# Nanobody substitutions against an MmcQ-like protein from Zetaproteobacteria

Target sequence: MNFQPNPTIEALVLAKKGAEKSYPFGPDAAVYKVKGKMFALMGSIGINLKCDPDEAIIYRSMFEGVTPAYHMNKEHWNSVTLNCDVPEDLIEKMINDSYQLVVAKLPKKDREHL

Starting nanobody, numbered sequentially: EVQLQESGGGLVQAGGSLRLSCAASGSLSRFSIIGWYRQAPGKQREVVAVIIGESIPAYVDSVKGRFTISRDNAKNTVYLQMNSLKPEDTAVYYCNVRYRDEPGRKEWGKGTLVTVSS

Predicted complex (target, then binder):
Amino acid sequence: MNFQPNPTIEALVLAKKGAEKSYPFGPDAAVYKVKGKMFALMGSIGINLKCDPDEAIIYRSMFEGVTPAYHMNKEHWNSVTLNCDVPEDLIEKMINDSYQLVVAKLPKKDREHL
Amino acid sequence: EVQLQESGGGLVQAGGSLRLSCAASGSLSRFSIIGWYRQAPGKQREVVAVIIGESIPAYVDSVKGRFTISRDNAKNTVYLQMNSLKPEDTAVYYCNVRYRDEPGRKEWGKGTLVTVSS
Repeated sequence: MNFQPNPTIEALVLAKKGAEKSYPFGPDAAVYKVKGKMFALMGSIGINLKCDPDEAIIYRSMFEGVTPAYHMNKEHWNSVTLNCDVPEDLIEKMINDSYQLVVAKLPKKDREHL
Repeated sequence: EVQLQESGGGLVQAGGSLRLSCAASGSLSRFSIIGWYRQAPGKQREVVAVIIGESIPAYVDSVKGRFTISRDNAKNTVYLQMNSLKPEDTAVYYCNVRYRDEPGRKEWGKGTLVTVSS
């Protein structure tokens, strides 16, 4: 069976202004970028999201479904397992935060054209 | 910049209850995460319970079912209701806030001692 992103979670990701989906690593992971910078990566069991390092430690302490992201900067990226113990409203918050962290580091010119 | 004042600590026998309060000098709506940490003698400070955003509570496994975090926005106060206390809950308990719009900025209270005797 071919991978398809979780539709409820993908809708939250794609609602972010300027979000663009692609498959740069092949068909088994969807990558979501804003102005060419990744803010989310969704695979079959979960979504990887950028996070403040101190907050990442809190979430990992509180939720079985939050772990360090594989193949990413573990201080700044979490893997969030879907259909686990992380409530959907927290996943939405984490998506919004990841997007804002990425947007905050964009060149001013790119931020202004969102 | 926000001042945090904890209260409610004390000596209690195992199985007992305490309610901790943390009064903030400003609106709780400024914070993305509000929570309680604790530090036992010779141990590192550890997170106990948090409210994420306005209303999402989360707890470490060792306190689930026994502790309840809540907030009163009108009083700018955060509470930790601690039930079924055990000697291993003995620690100084600290209130902590993390600012929503200022990444990395946080404030700590001075702490309140909880001692659970057997």

All structures and binding outcomes here were computed by prediction, and none was measured in an experiment.

## I52V

I52V likely made the binder looser than its parent. In the binder's CDR2, I52 lay against target Y59, L90 and K93. Valine reached the same residues but, being one carbon smaller, probably filled the space less well.

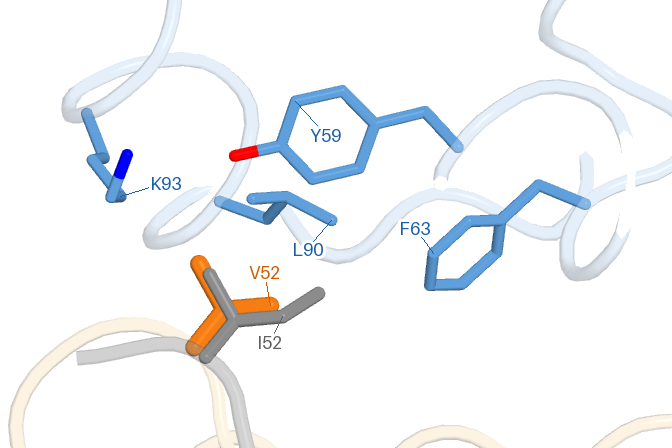
I52V beside target Y59, F63, L90 and K93, with the old side chain gray, the new one orange and target residues blue. Here and below, any dashes link polar atoms that lie close in one sampled model; the text counts only contacts that most of the models share.

## I52D

With I52D, the parent was predicted to remain by far the better binder. The variant could not be placed reliably on the target. Burying a charge against target Y59 and L90 would plausibly be costly.

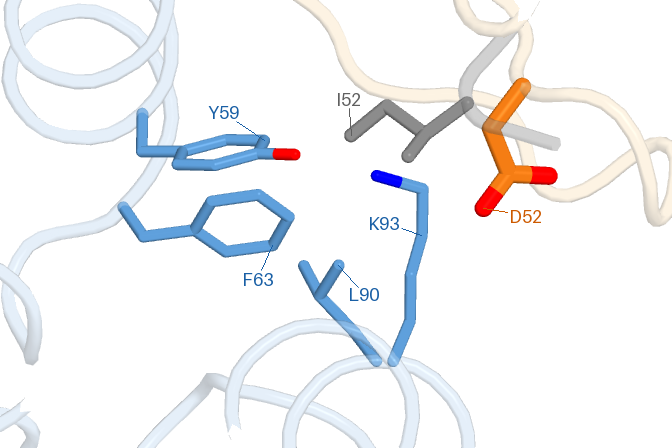
I52D laid onto the parent's pose, with target Y59, F63, L90 and K93.

## Y59H

The Y59H variant kept roughly the same predicted affinity and was not adopted. The binder's Y59, in CDR2, only grazed target M62, as did histidine, so little seemed to depend on it.

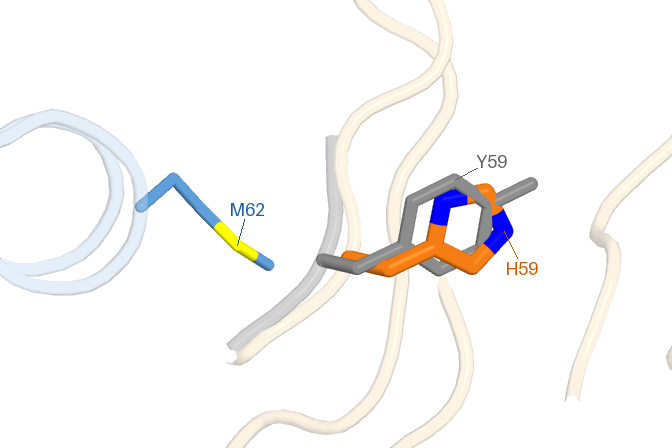
Y59H beside target M62.

## R98K

R98K likely tightened binding, and the variant became the parent. In the binder's CDR3, R98 had formed a salt bridge with target D54 and leaned on target I58. Lysine paired with target D52 instead while resting against D54, perhaps placing its charge better between the two acids.

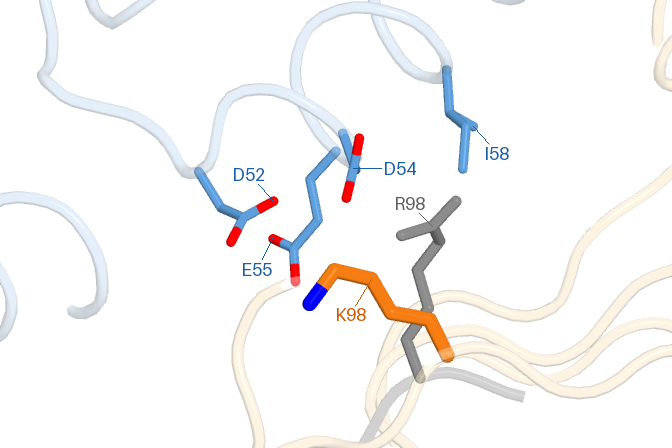
R98K with target D52, D54, E55 and I58.

## I52L

Given I52L, the parent was expected to stay much the stronger binder. Leucine kept target Y59 and L90 but exchanged K93 for F63. The contacts hardly explained so large a loss, although leucine's different branching may have fitted poorly.

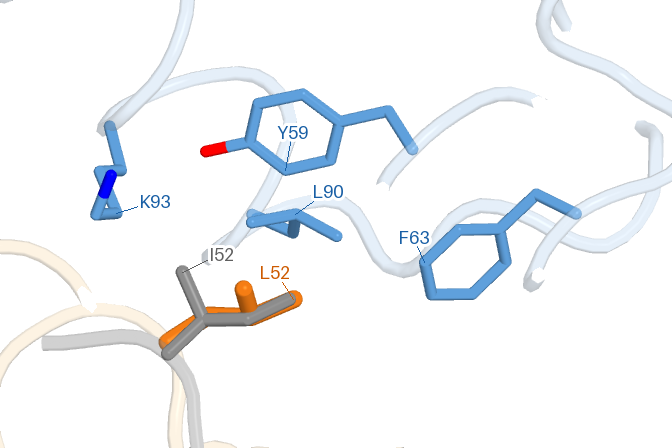
I52L with target Y59, F63, L90 and K93.

## I56V

The I56V variant lost predicted affinity. The binder's I56, in CDR2, had covered target D89 and L90, whereas valine only brushed D89, suggesting that reach mattered. Binder K98 also lost its salt bridge to target D52, though it gained contact with target I58 and the backbone of binder G104 hydrogen-bonded to D52.

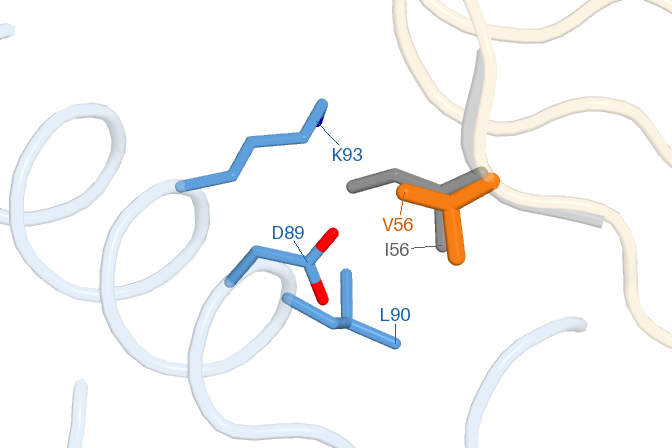
I56V with target D89, L90 and K93.

## K98R+K106S

K98R+K106S likely left binding neither tighter nor looser, so the parent stayed. In the binder's CDR3, arginine bridged both target D52 and D54, while serine gave up K106's faint contact with D54. A gain and a loss may have cancelled, but the pair could not establish that.

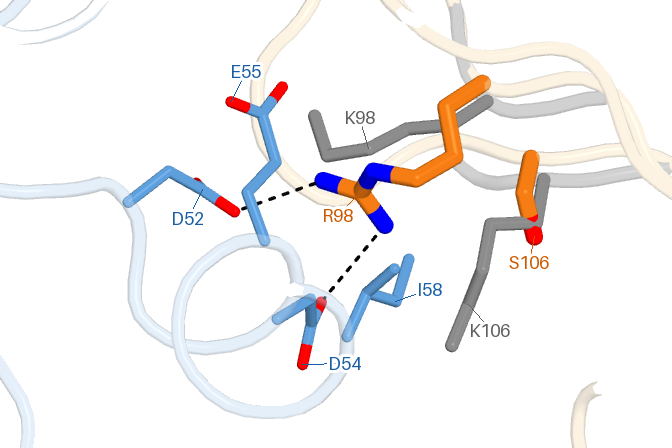
K98R+K106S with target D52, D54, E55 and I58.

## G53L

With G53L, the parent was outperformed in the prediction and replaced. The binder's G53, in CDR2, had scarcely reached target K93. Leucine lay across target D89, L90 and K93, probably helping by burying more nonpolar surface. Binder P103 also gained target D97 and Q100, and binder I52 traded K93 for F63. Binder S32 lost its hydrogen bond to target E55, and binder I56 left D89.

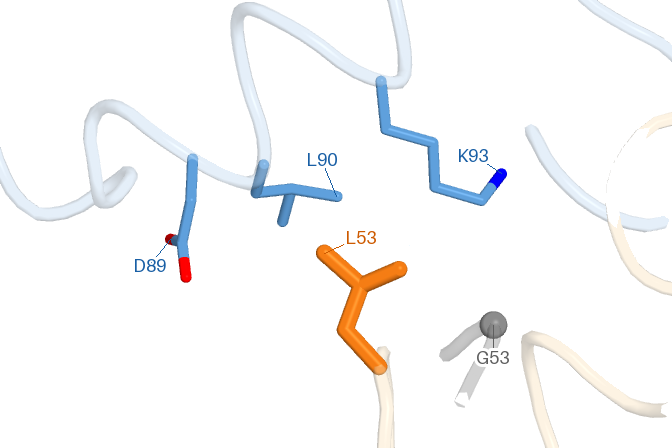
G53L with target D89, L90 and K93.

## G104E

The G104E variant suffered a large loss of predicted affinity. The binder's G104, in CDR3, had skimmed target D52 and E55. Glutamate touched target L101 instead, and binder I33 lost target I58. Despite a new salt bridge from binder K106 to D52, charge repulsion or the loss of glycine's flexibility may have dominated.

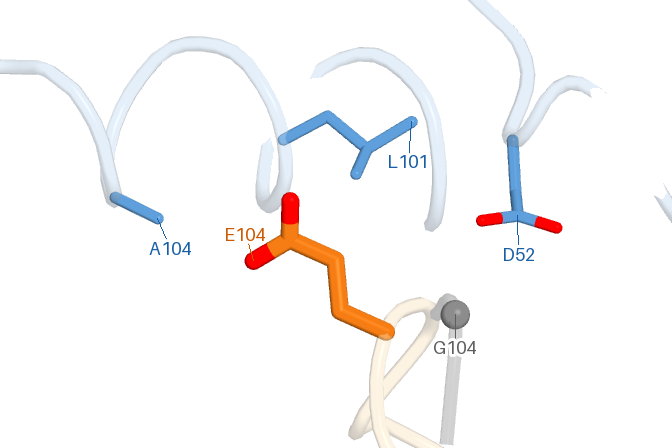
G104E with target D52, L101 and A104.

## I33M+L53G

I33M+L53G likely loosened binding. In the binder's CDR1, methionine kept I33's contacts with target E55, I58 and Y59, while glycine surrendered leucine's hold on target D89, L90 and K93. Undoing G53L was a plausible cause, but methionine's share remained unknown.

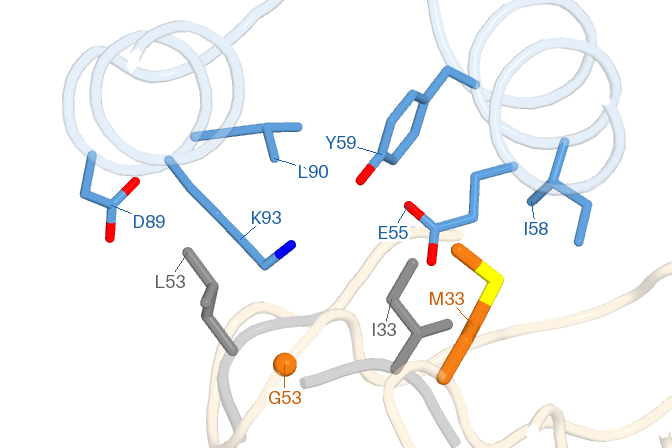
I33M+L53G with target E55, I58, Y59, D89, L90 and K93.

## K98M

Against K98M, the parent remained the better predicted binder. The binder's K98 by now rested on target D54, E55 and I58, and methionine did likewise. The loss therefore suggested that positive charge helped near these acids even without a direct salt bridge.

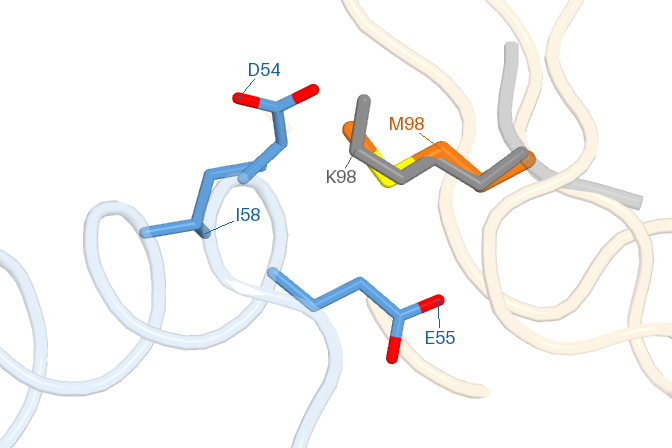
K98M with target D54, E55 and I58.

## P103I

The P103I variant gained predicted affinity and became the parent. At this binder CDR3 position, isoleucine retained proline's contacts with target D97, Q100 and L101 and added D52, probably covering the patch more fully. In the binder's CDR2, A58 gained target F63, and I56 took over target D89 from L53.

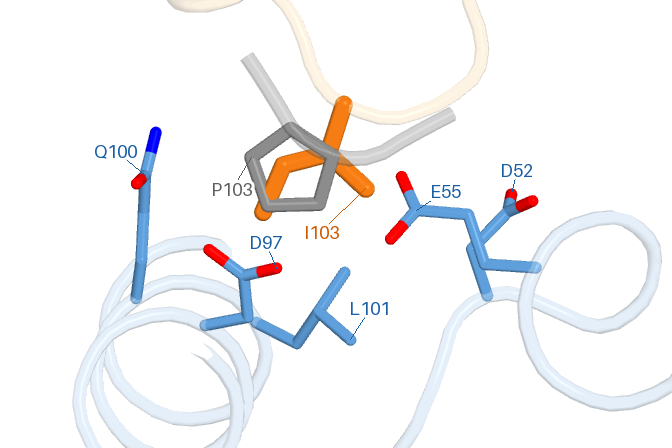
P103I with target D52, E55, D97, Q100 and L101.

## P57R+K98R

P57R+K98R likely made a tighter binder, and both substitutions were carried forward. Binder position 57, in CDR2, had no lasting target contact before or after. Where binder K98 had rested on target D54, E55 and I58, arginine formed a salt bridge with D52 and stayed against E55. That bridge, added positive charge or altered loop shape could have helped, so neither substitution earned the credit alone.

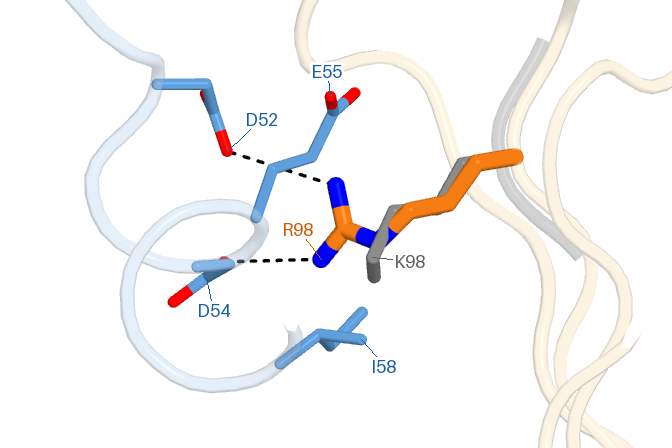
K98R with target D52, D54, E55 and I58.

## I56K

With I56K, the parent was predicted to bind far better than the variant. The binder's I56 had sat against target P87 and L90. Lysine kept P87 and formed a salt bridge with target D89 but lost L90, as valine had. An exposed ion pair was apparently a poor exchange for that hydrophobic contact.

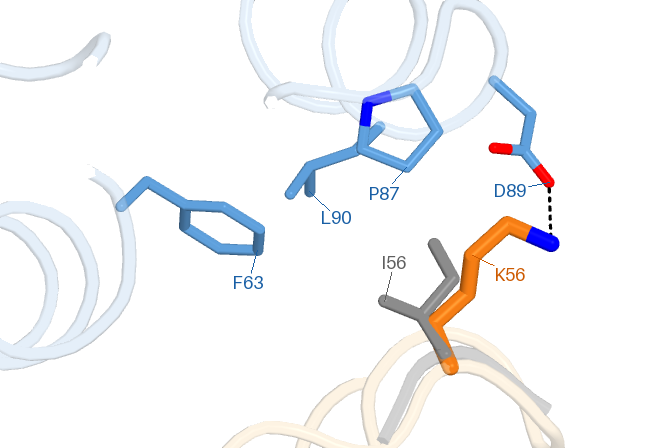
I56K with target F63, P87, D89 and L90.

## S32Y+I33F

The S32Y+I33F variant lost a great deal of predicted affinity. In the binder's CDR1, S32 had only grazed target K93, whereas tyrosine lay against it and hydrogen-bonded to target E55. Phenylalanine kept target I58 but lost I33's contacts with E55 and Y59, and binder V50 lost I58. The rings may have crowded the interface, though neither could be blamed individually.

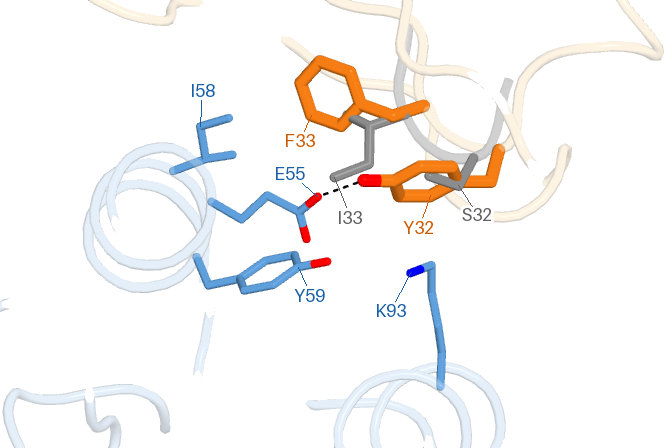
S32Y+I33F with target E55, I58, Y59 and K93.

## I52F

I52F likely left binding about as tight as before, and was not kept. Phenylalanine retained target Y59, F63 and L90 and added I58, while binder I33 lost target I58 and Y59. The ring seemed to redistribute packing without improving it.

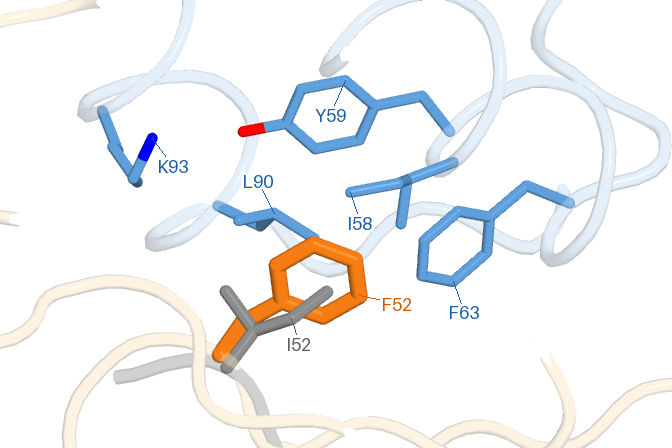
I52F with target I58, Y59, F63, L90 and K93.

## Y59M

With Y59M, the parent was roughly matched in predicted binding and was retained. Methionine, like tyrosine and histidine at this binder position, made only glancing contact with target M62.

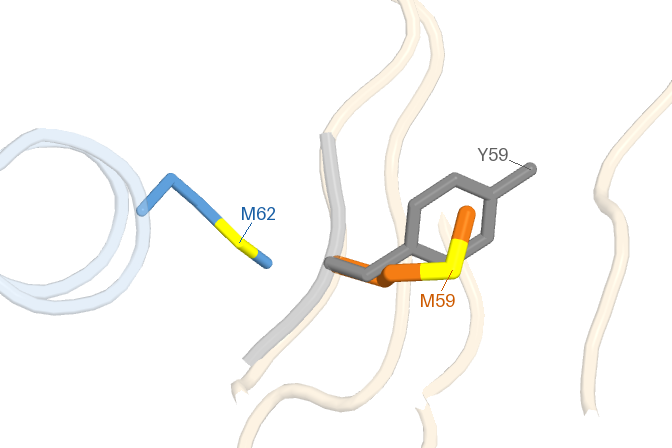
Y59M beside target M62.

## The resulting design

The best design carried G53L+P57R+P103I, with binder position 98 back at arginine. It was predicted to bind far better than the starting nanobody, through a confidently modelled interface.

Final sequence: EVQLQESGGGLVQAGGSLRLSCAASGSLSRFSIIGWYRQAPGKQREVVAVIILESIRAYVDSVKGRFTISRDNAKNTVYLQMNSLKPEDTAVYYCNVRYRDEIGRKEWGKGTLVTVSS

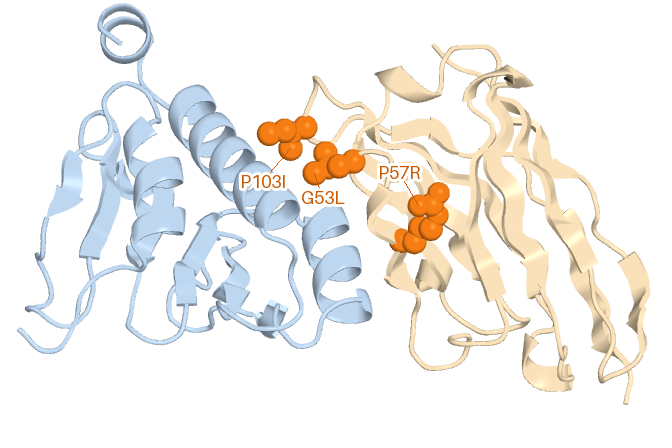
The final complex, with the target pale blue, the binder pale orange and side chains that differ from the start as orange spheres.

## What this target wants from a binder

The predictions favored hydrophobic cover over the target's helical I58, Y59, M62, F63 and L90. Binder I33, V50, I52, I56 and A58 supplied it, with framework V47 and V60 against target M62, although V47, V50, A58 and V60 were never varied. Shape appeared to matter at binder position 52: isoleucine worked and phenylalanine matched it in a later parent, while valine and especially leucine fell short. Position 56 preferred isoleucine, which reached target L90.

The modelled gains from single substitutions included leucine at binder position 53, against target K93, and isoleucine at 103, against target D97, Q100 and L101. Near the target's acidic D52, D54 and E55, the predictions favored a positive side chain at binder position 98, with the choice of lysine or arginine apparently depending on context. Binder K106 paired with target D54, but its value was never isolated, nor was that of binder R57. Binder position 59 tolerated both replacements tried.

The predictions argued most strongly against aspartate or leucine at binder position 52, lysine at 56, glutamate at 104, and aromatic rings at 32 and 33 together.